# Side-chain substitutions in a minibinder for a Shinella DUF3572 protein

The starting design is a 94-residue minibinder that lays two helices against its target, a DUF3572 domain-containing protein from Shinella.

Target sequence: MKRQKETPAREDADATALSILGWLAGEPELLSRFLALTGVAPGEVRNAVNDHGFLAGLVDFLMEHEPTLLAFSAATGIQPEAVVHAHAVLSGPHGGGDF

Starting design: EEDEDIKQLIIFAEILDALEELIEKLKKIIKAAERKKKEEEEEEEEEEEEEEEEEKKKKKYKKVLPNIERGRRVVREFVDNVLKEIEERKRKKA

Binder helix 1 covers target P28, L31 and P42 and forms a salt bridge with target R46. Helix 2 follows the target from E11 to P28. All structures and binding effects here come from computation, not experiment. Substitutions are always in the binder, and each variant is compared with the parent sequence, the best design so far.

## Q8→T and F12→M

Problem: What happens when helix 1 takes both Q8→T and F12→M?

Solution: The variant ranks worse and is dropped. In the parent sequence, Q8 grazes target S32 and F12 rests on target P28 and L31. The variant has no reliable pose, so neither substitution's effect can be traced.

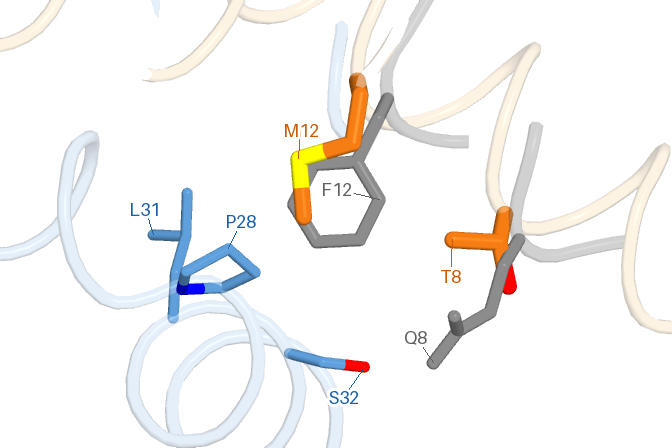
F12→M and Q8→T by target P28, L31 and S32, with old side chains gray, new ones orange and target residues blue. In every panel, a dashed line is a polar contact in that particular model; only those that persist from model to model count as bonds in the text.

## Y61→W and N67→I

Problem: How does helix 2 respond to Y61→W with N67→I?

Solution: The variant ranks far better and becomes the parent sequence. Y61 only brushes target L18 and V49, whereas the larger W61 packs against target A15 and L18. N67 hydrogen-bonds to target S19; I67 instead nestles among target S19, G22, W23 and T76. Added nonpolar burial probably helps, but the pose also shifts, rearranging helix 1 contacts, and neither substitution earns sole credit.

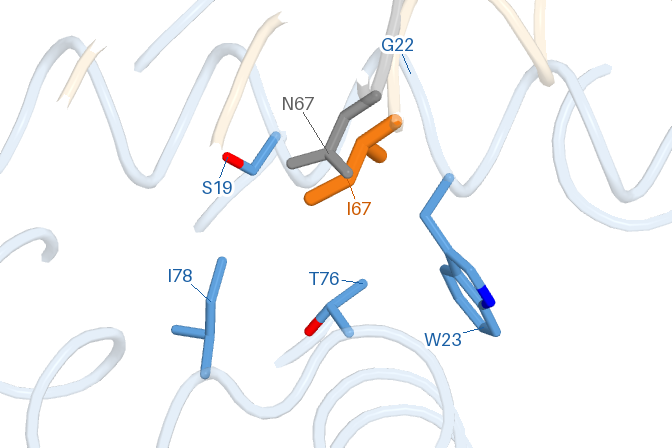
N67→I among target S19, G22, W23, T76 and I78.

## I10→W and I68→Y

Problem: What follows from an aromatic ring in each helix, I10→W and I68→Y?

Solution: The pair is predicted to destabilize the complex greatly and is discarded. W10 loses the contact I10 makes with target P42. Y68 presses closer to target L18 and G22 than I68 does and hydrogen-bonds to the L18 backbone. Its bulk may unsettle the fit, since binder E14 also leaves target G43.

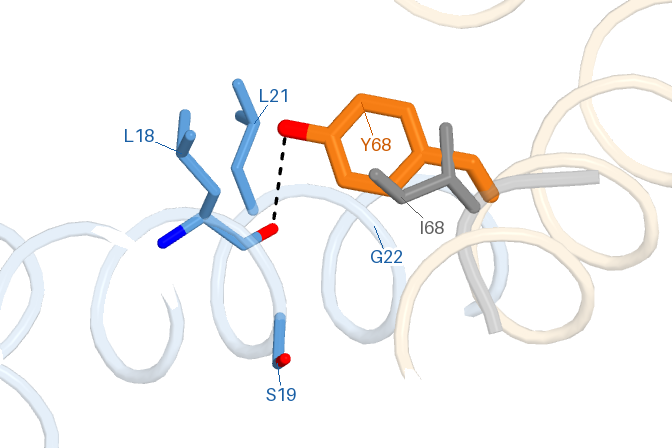
I68→Y near target L18, S19, L21 and G22.

## E14→Q and W61→H

Problem: How does E14→Q in helix 1 fare with W61→H in helix 2?

Solution: Predicted binding is far weaker, so the parent sequence stays. There, E14 hydrogen-bonds to the target G43 backbone, and W61 covers target A15 and L18. Smaller, more polar histidine may cover that patch poorly, but no dependable pose emerges to check this.

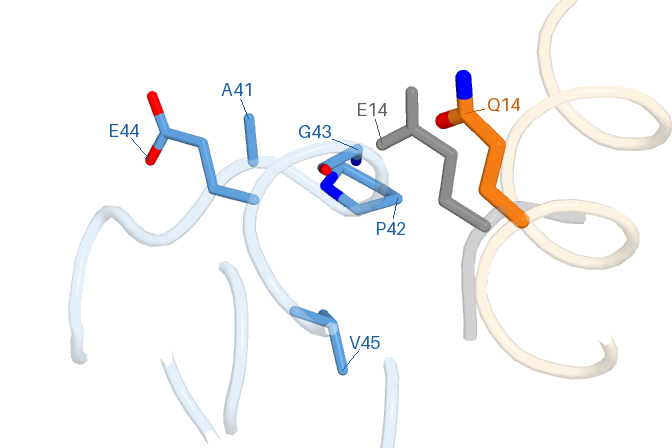
E14→Q beside target P42, G43 and V45.

## I11→F, E47→T and K63→Q

Problem: What do I11→F in helix 1, E47→T in the loop and K63→Q in helix 2 do together?

Solution: They are expected to enhance affinity, and all are carried forward. I11 touches target P42 and V45; F11 keeps P42 and reaches target S32 and L35. Binder I15 also regains target L31 and P42. Position 47 stays clear of the target and position 63 only skims it, so the ring's nonpolar packing is the likeliest cause.

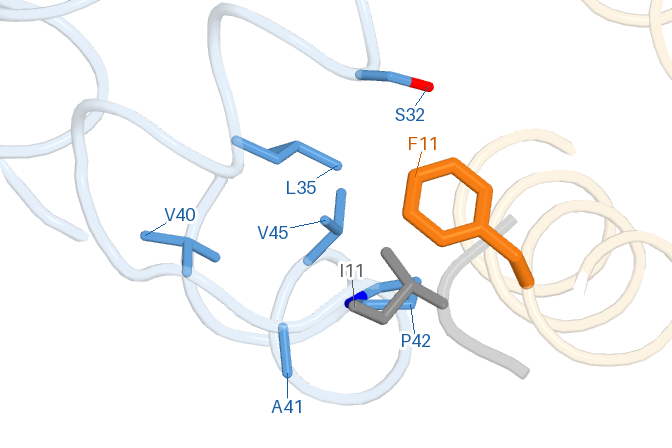
I11→F among target S32, L35, P42 and V45.

## E14→I, Q63→M and I68→V

Problem: What is the effect of the nonpolar substitutions E14→I, Q63→M and I68→V?

Solution: The set is predicted to be neutral and is not kept. I14 retains target P42 but loses the hydrogen bond to target G43. M63 settles onto target I78, while the shorter V68 keeps target G22 and releases L18. Gains and losses may cancel.

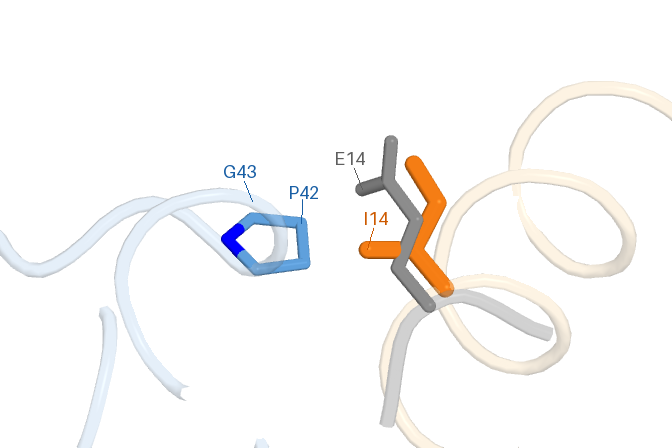
E14→I beside target P42 and G43.

## E40→L and K57→R

Problem: How does E40→L in helix 1 combine with K57→R in helix 2?

Solution: This variant is predicted to bind more tightly and becomes the parent sequence. K57 merely lies against target E11, while R57 adds a salt bridge, for which its broad guanidinium group is well suited. That plausibly explains the gain, although L40, which makes no lasting target contact, could contribute indirectly.

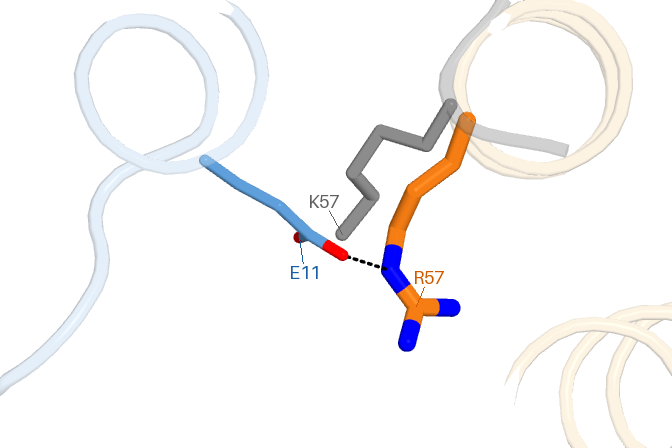
K57→R beside target E11.

## F12→Y and I67→V

Problem: What results from adding a hydroxyl with F12→Y and removing a carbon with I67→V?

Solution: The ranking is about the same, and the parent sequence stands. Y12 loosens its contact with target P28. V67 keeps target S19, W23 and T76 but misses G22 and I78. New contacts, including a salt bridge from binder D17 to target R46, may compensate.

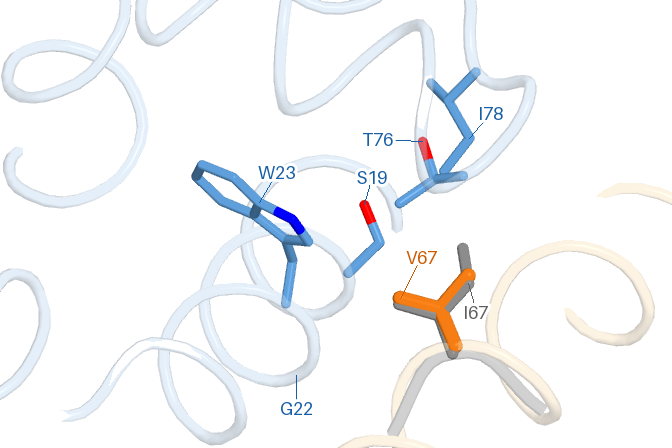
I67→V among target S19, G22, W23, T76 and I78.

## E14→T and K60→Y

Problem: How do the hydroxyl-bearing substitutions E14→T and K60→Y fare?

Solution: They are predicted to be deleterious and are dropped. T14 touches target P42 but loses G43. Y60 preserves lysine's packing on target D12 and A15 and its hydrogen bond to T16, but cannot form the D12 salt bridge. Losing G43 is tolerated in the I14 variant, so that alone is an unlikely explanation.

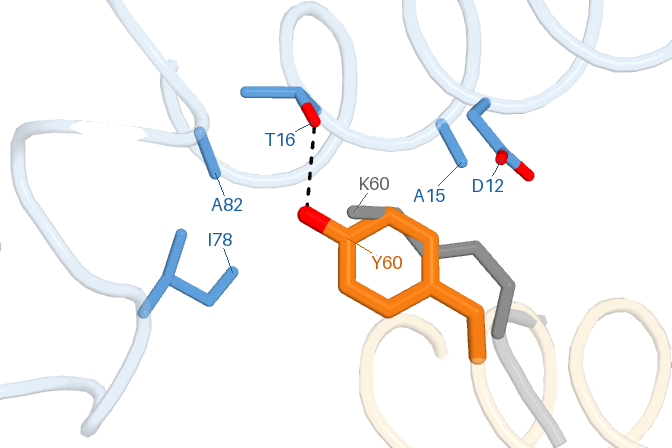
K60→Y near target D12, A15 and T16.

## E21→A and R76→Q

Problem: Does removing charges with E21→A in helix 1 and R76→Q in helix 2 matter?

Solution: Expected affinity hardly changes, and neither is kept. A21 touches target R46 without glutamate's salt bridge, but binder D17, a turn away, forms one and may stand in for it. Position 76 has no persistent target contact either way.

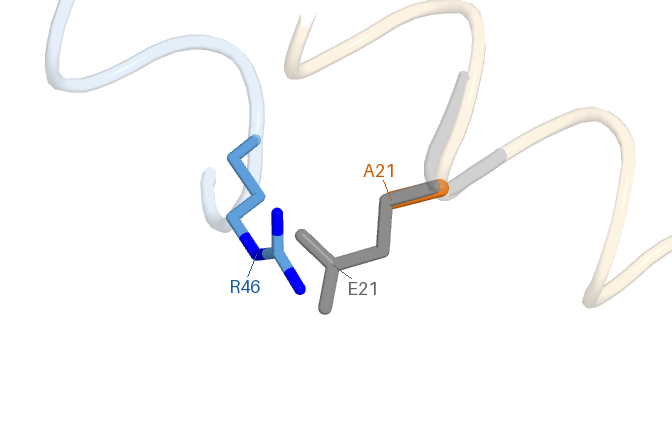
E21→A beside target R46.

## I15→V and I67→F

Problem: What happens when I15→V shrinks a helix 1 side chain and I67→F enlarges one in helix 2?

Solution: The pair is expected to reduce affinity and is set aside. I15 packs against target L31, P42 and V45, but V15 only grazes target L31 and L35. F67 keeps target S19, G22 and T76 while losing W23 and I78. Isoleucine's shape may fit better at either site or both.

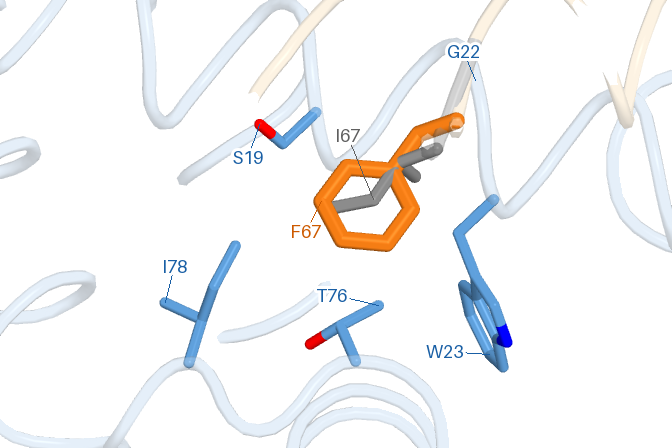
I67→F among target S19, G22, W23, T76 and I78.

## E1→S and F78→H

Problem: What comes of E1→S at the N-terminus with F78→H in helix 2?

Solution: The substitutions are predicted to stabilize the complex, and both join the parent sequence. F78 has no stable target contact here, whereas the smaller H78 ring rests on target P28. Binder F11 also gains target L31, and binder D17 pairs with target R46. Position 1 stays off the interface, making histidine the likelier contributor.

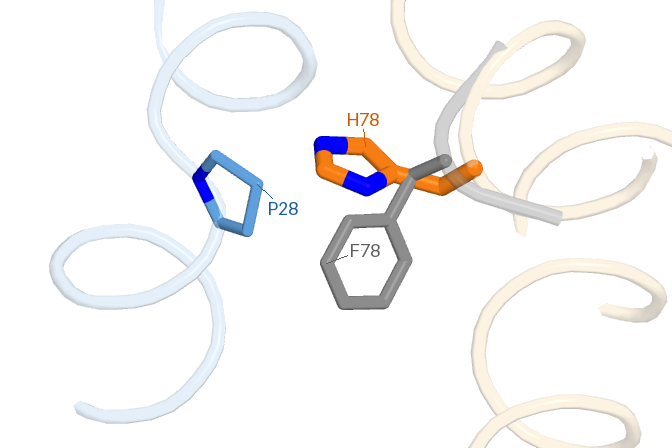
F78→H beside target P28.

## K25→Q and K60→M

Problem: What if each helix gives up a lysine, through K25→Q and K60→M?

Solution: The variant ranks about level and is not adopted. Q25, like K25, just brushes target N50. M60 loses the salt bridge to target D12 and hydrogen bond to T16, but lies along target E11, D12 and A15. Its flexible chain may recover through packing what it loses in polar bonds.

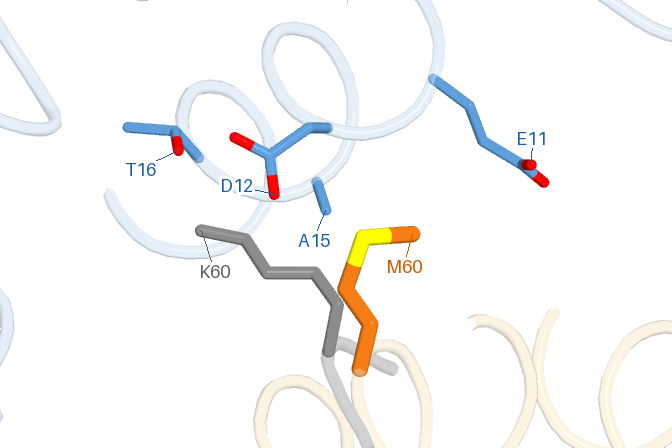
K60→M along target E11, D12, A15 and T16.

## E14→F and E44→G

Problem: How does E14→F in helix 1 fare with E44→G in the loop?

Solution: The predicted effect is neutral, leaving the parent sequence in place. F14 still covers target P42 and G43 without glutamate's backbone hydrogen bond, which suggests that bond is dispensable. Position 44 remains away from the target.

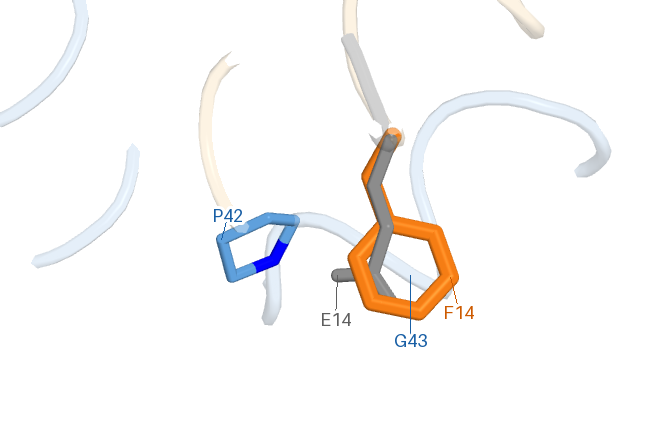
E14→F beside target P42 and G43.

## K25→Q and P66→R

Problem: What does K25→Q do alongside P66→R in helix 2?

Solution: Predicted binding is little changed, and the pair is not kept. Q25 now meets target M1 in place of lysine's glancing contact with N50, and position 66 holds no target contact. Both seem peripheral.

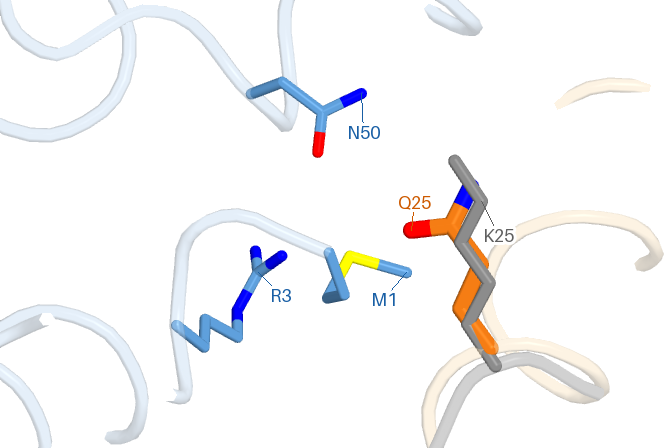
K25→Q near target M1, R3 and N50.

## E21→G, K60→M and V79→L

Problem: What happens when E21→G in helix 1 accompanies K60→M and V79→L in helix 2?

Solution: The variant ranks much like the parent sequence, which stays. G21 gives up the salt bridge to target R46, though binder D17 gains packing and a backbone hydrogen bond there. M60 again trades polar bonds for packing along target E11, D12 and A15. Position 79 stays off the target.

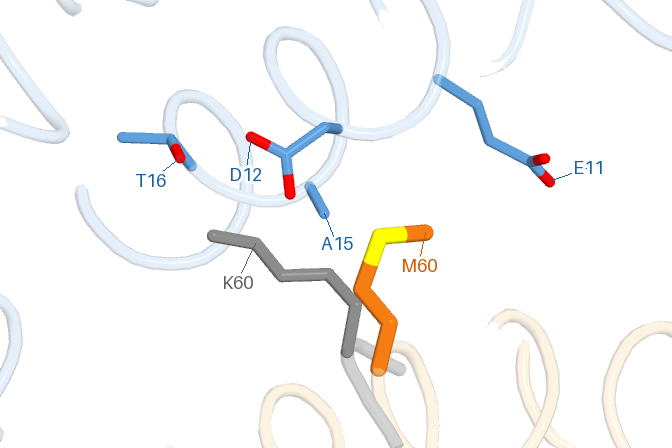
K60→M near target E11, D12, A15 and T16.

## K25→Q and I68→V

Problem: How does K25→Q combine with the shortening substitution I68→V?

Solution: No clear affinity change is expected, and neither is retained. Q25 only skims target M1, K2 and N50. V68 keeps target G22 but lets go of L18, which binder V64 picks up, perhaps making up the loss.

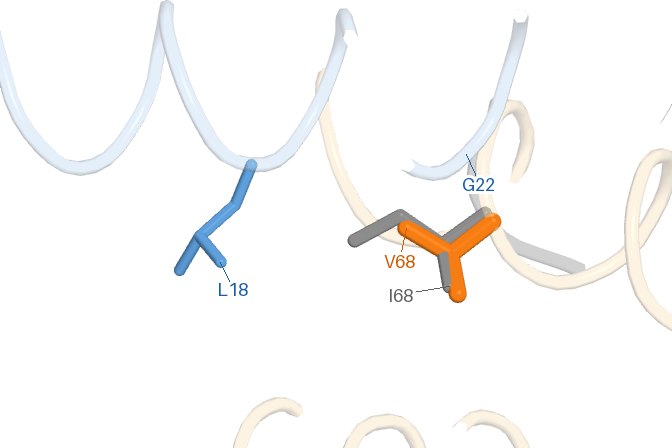
I68→V beside target L18 and G22.

## The resulting design

The best design is the variant that introduces E1→S and F78→H. It also carries I11→F, E40→L, E47→T, K57→R, Y61→W, K63→Q and N67→I, ranks far better than the start, and has a confidently predicted interface.

Final sequence: SEDEDIKQLIFFAEILDALEELIEKLKKIIKAAERKKKELEEEEEETEEEEEEEEKRKKKWKQVLPIIERGRRVVREHVDNVLKEIEERKRKKA

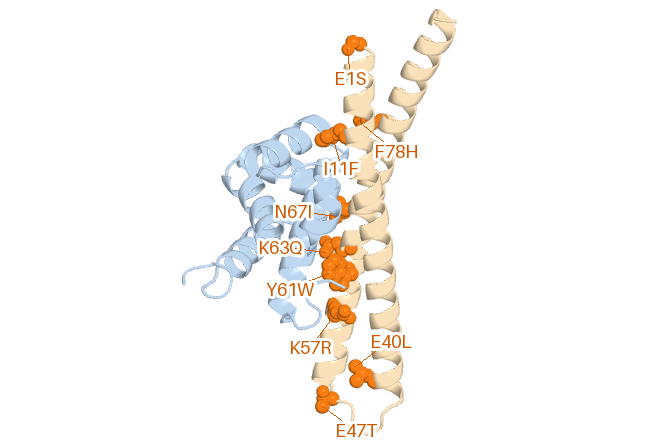
The final complex, with the target pale blue, the binder pale orange and side chains that differ from the start as orange spheres.

## What this target wants

The predictions favor close nonpolar packing from both binder helices. In helix 2, that means a large aromatic, W61, over target A15 and L18, and a branched aliphatic, isoleucine or valine, at position 67 against target S19, W23 and T76. Position 68 accepts either of those against target G22. In helix 1, F11 covers target L31, S32, L35 and P42, while I15 meets target L31, P42 and V45.

Around this core, the predictions favor R57 opposite target E11, H78 on target P28, and an acidic partner for target R46, with binder D17 apparently sufficient. Position 14 tolerates glutamate, isoleucine or phenylalanine, and position 60 lysine or methionine.

The changes to be wary of are bulky rings at binder positions 10, 60, 67 and 68, and smaller side chains at 15 and 61. Each appears in a variant that ranks worse, but always with another substitution, so these cautions remain inferences.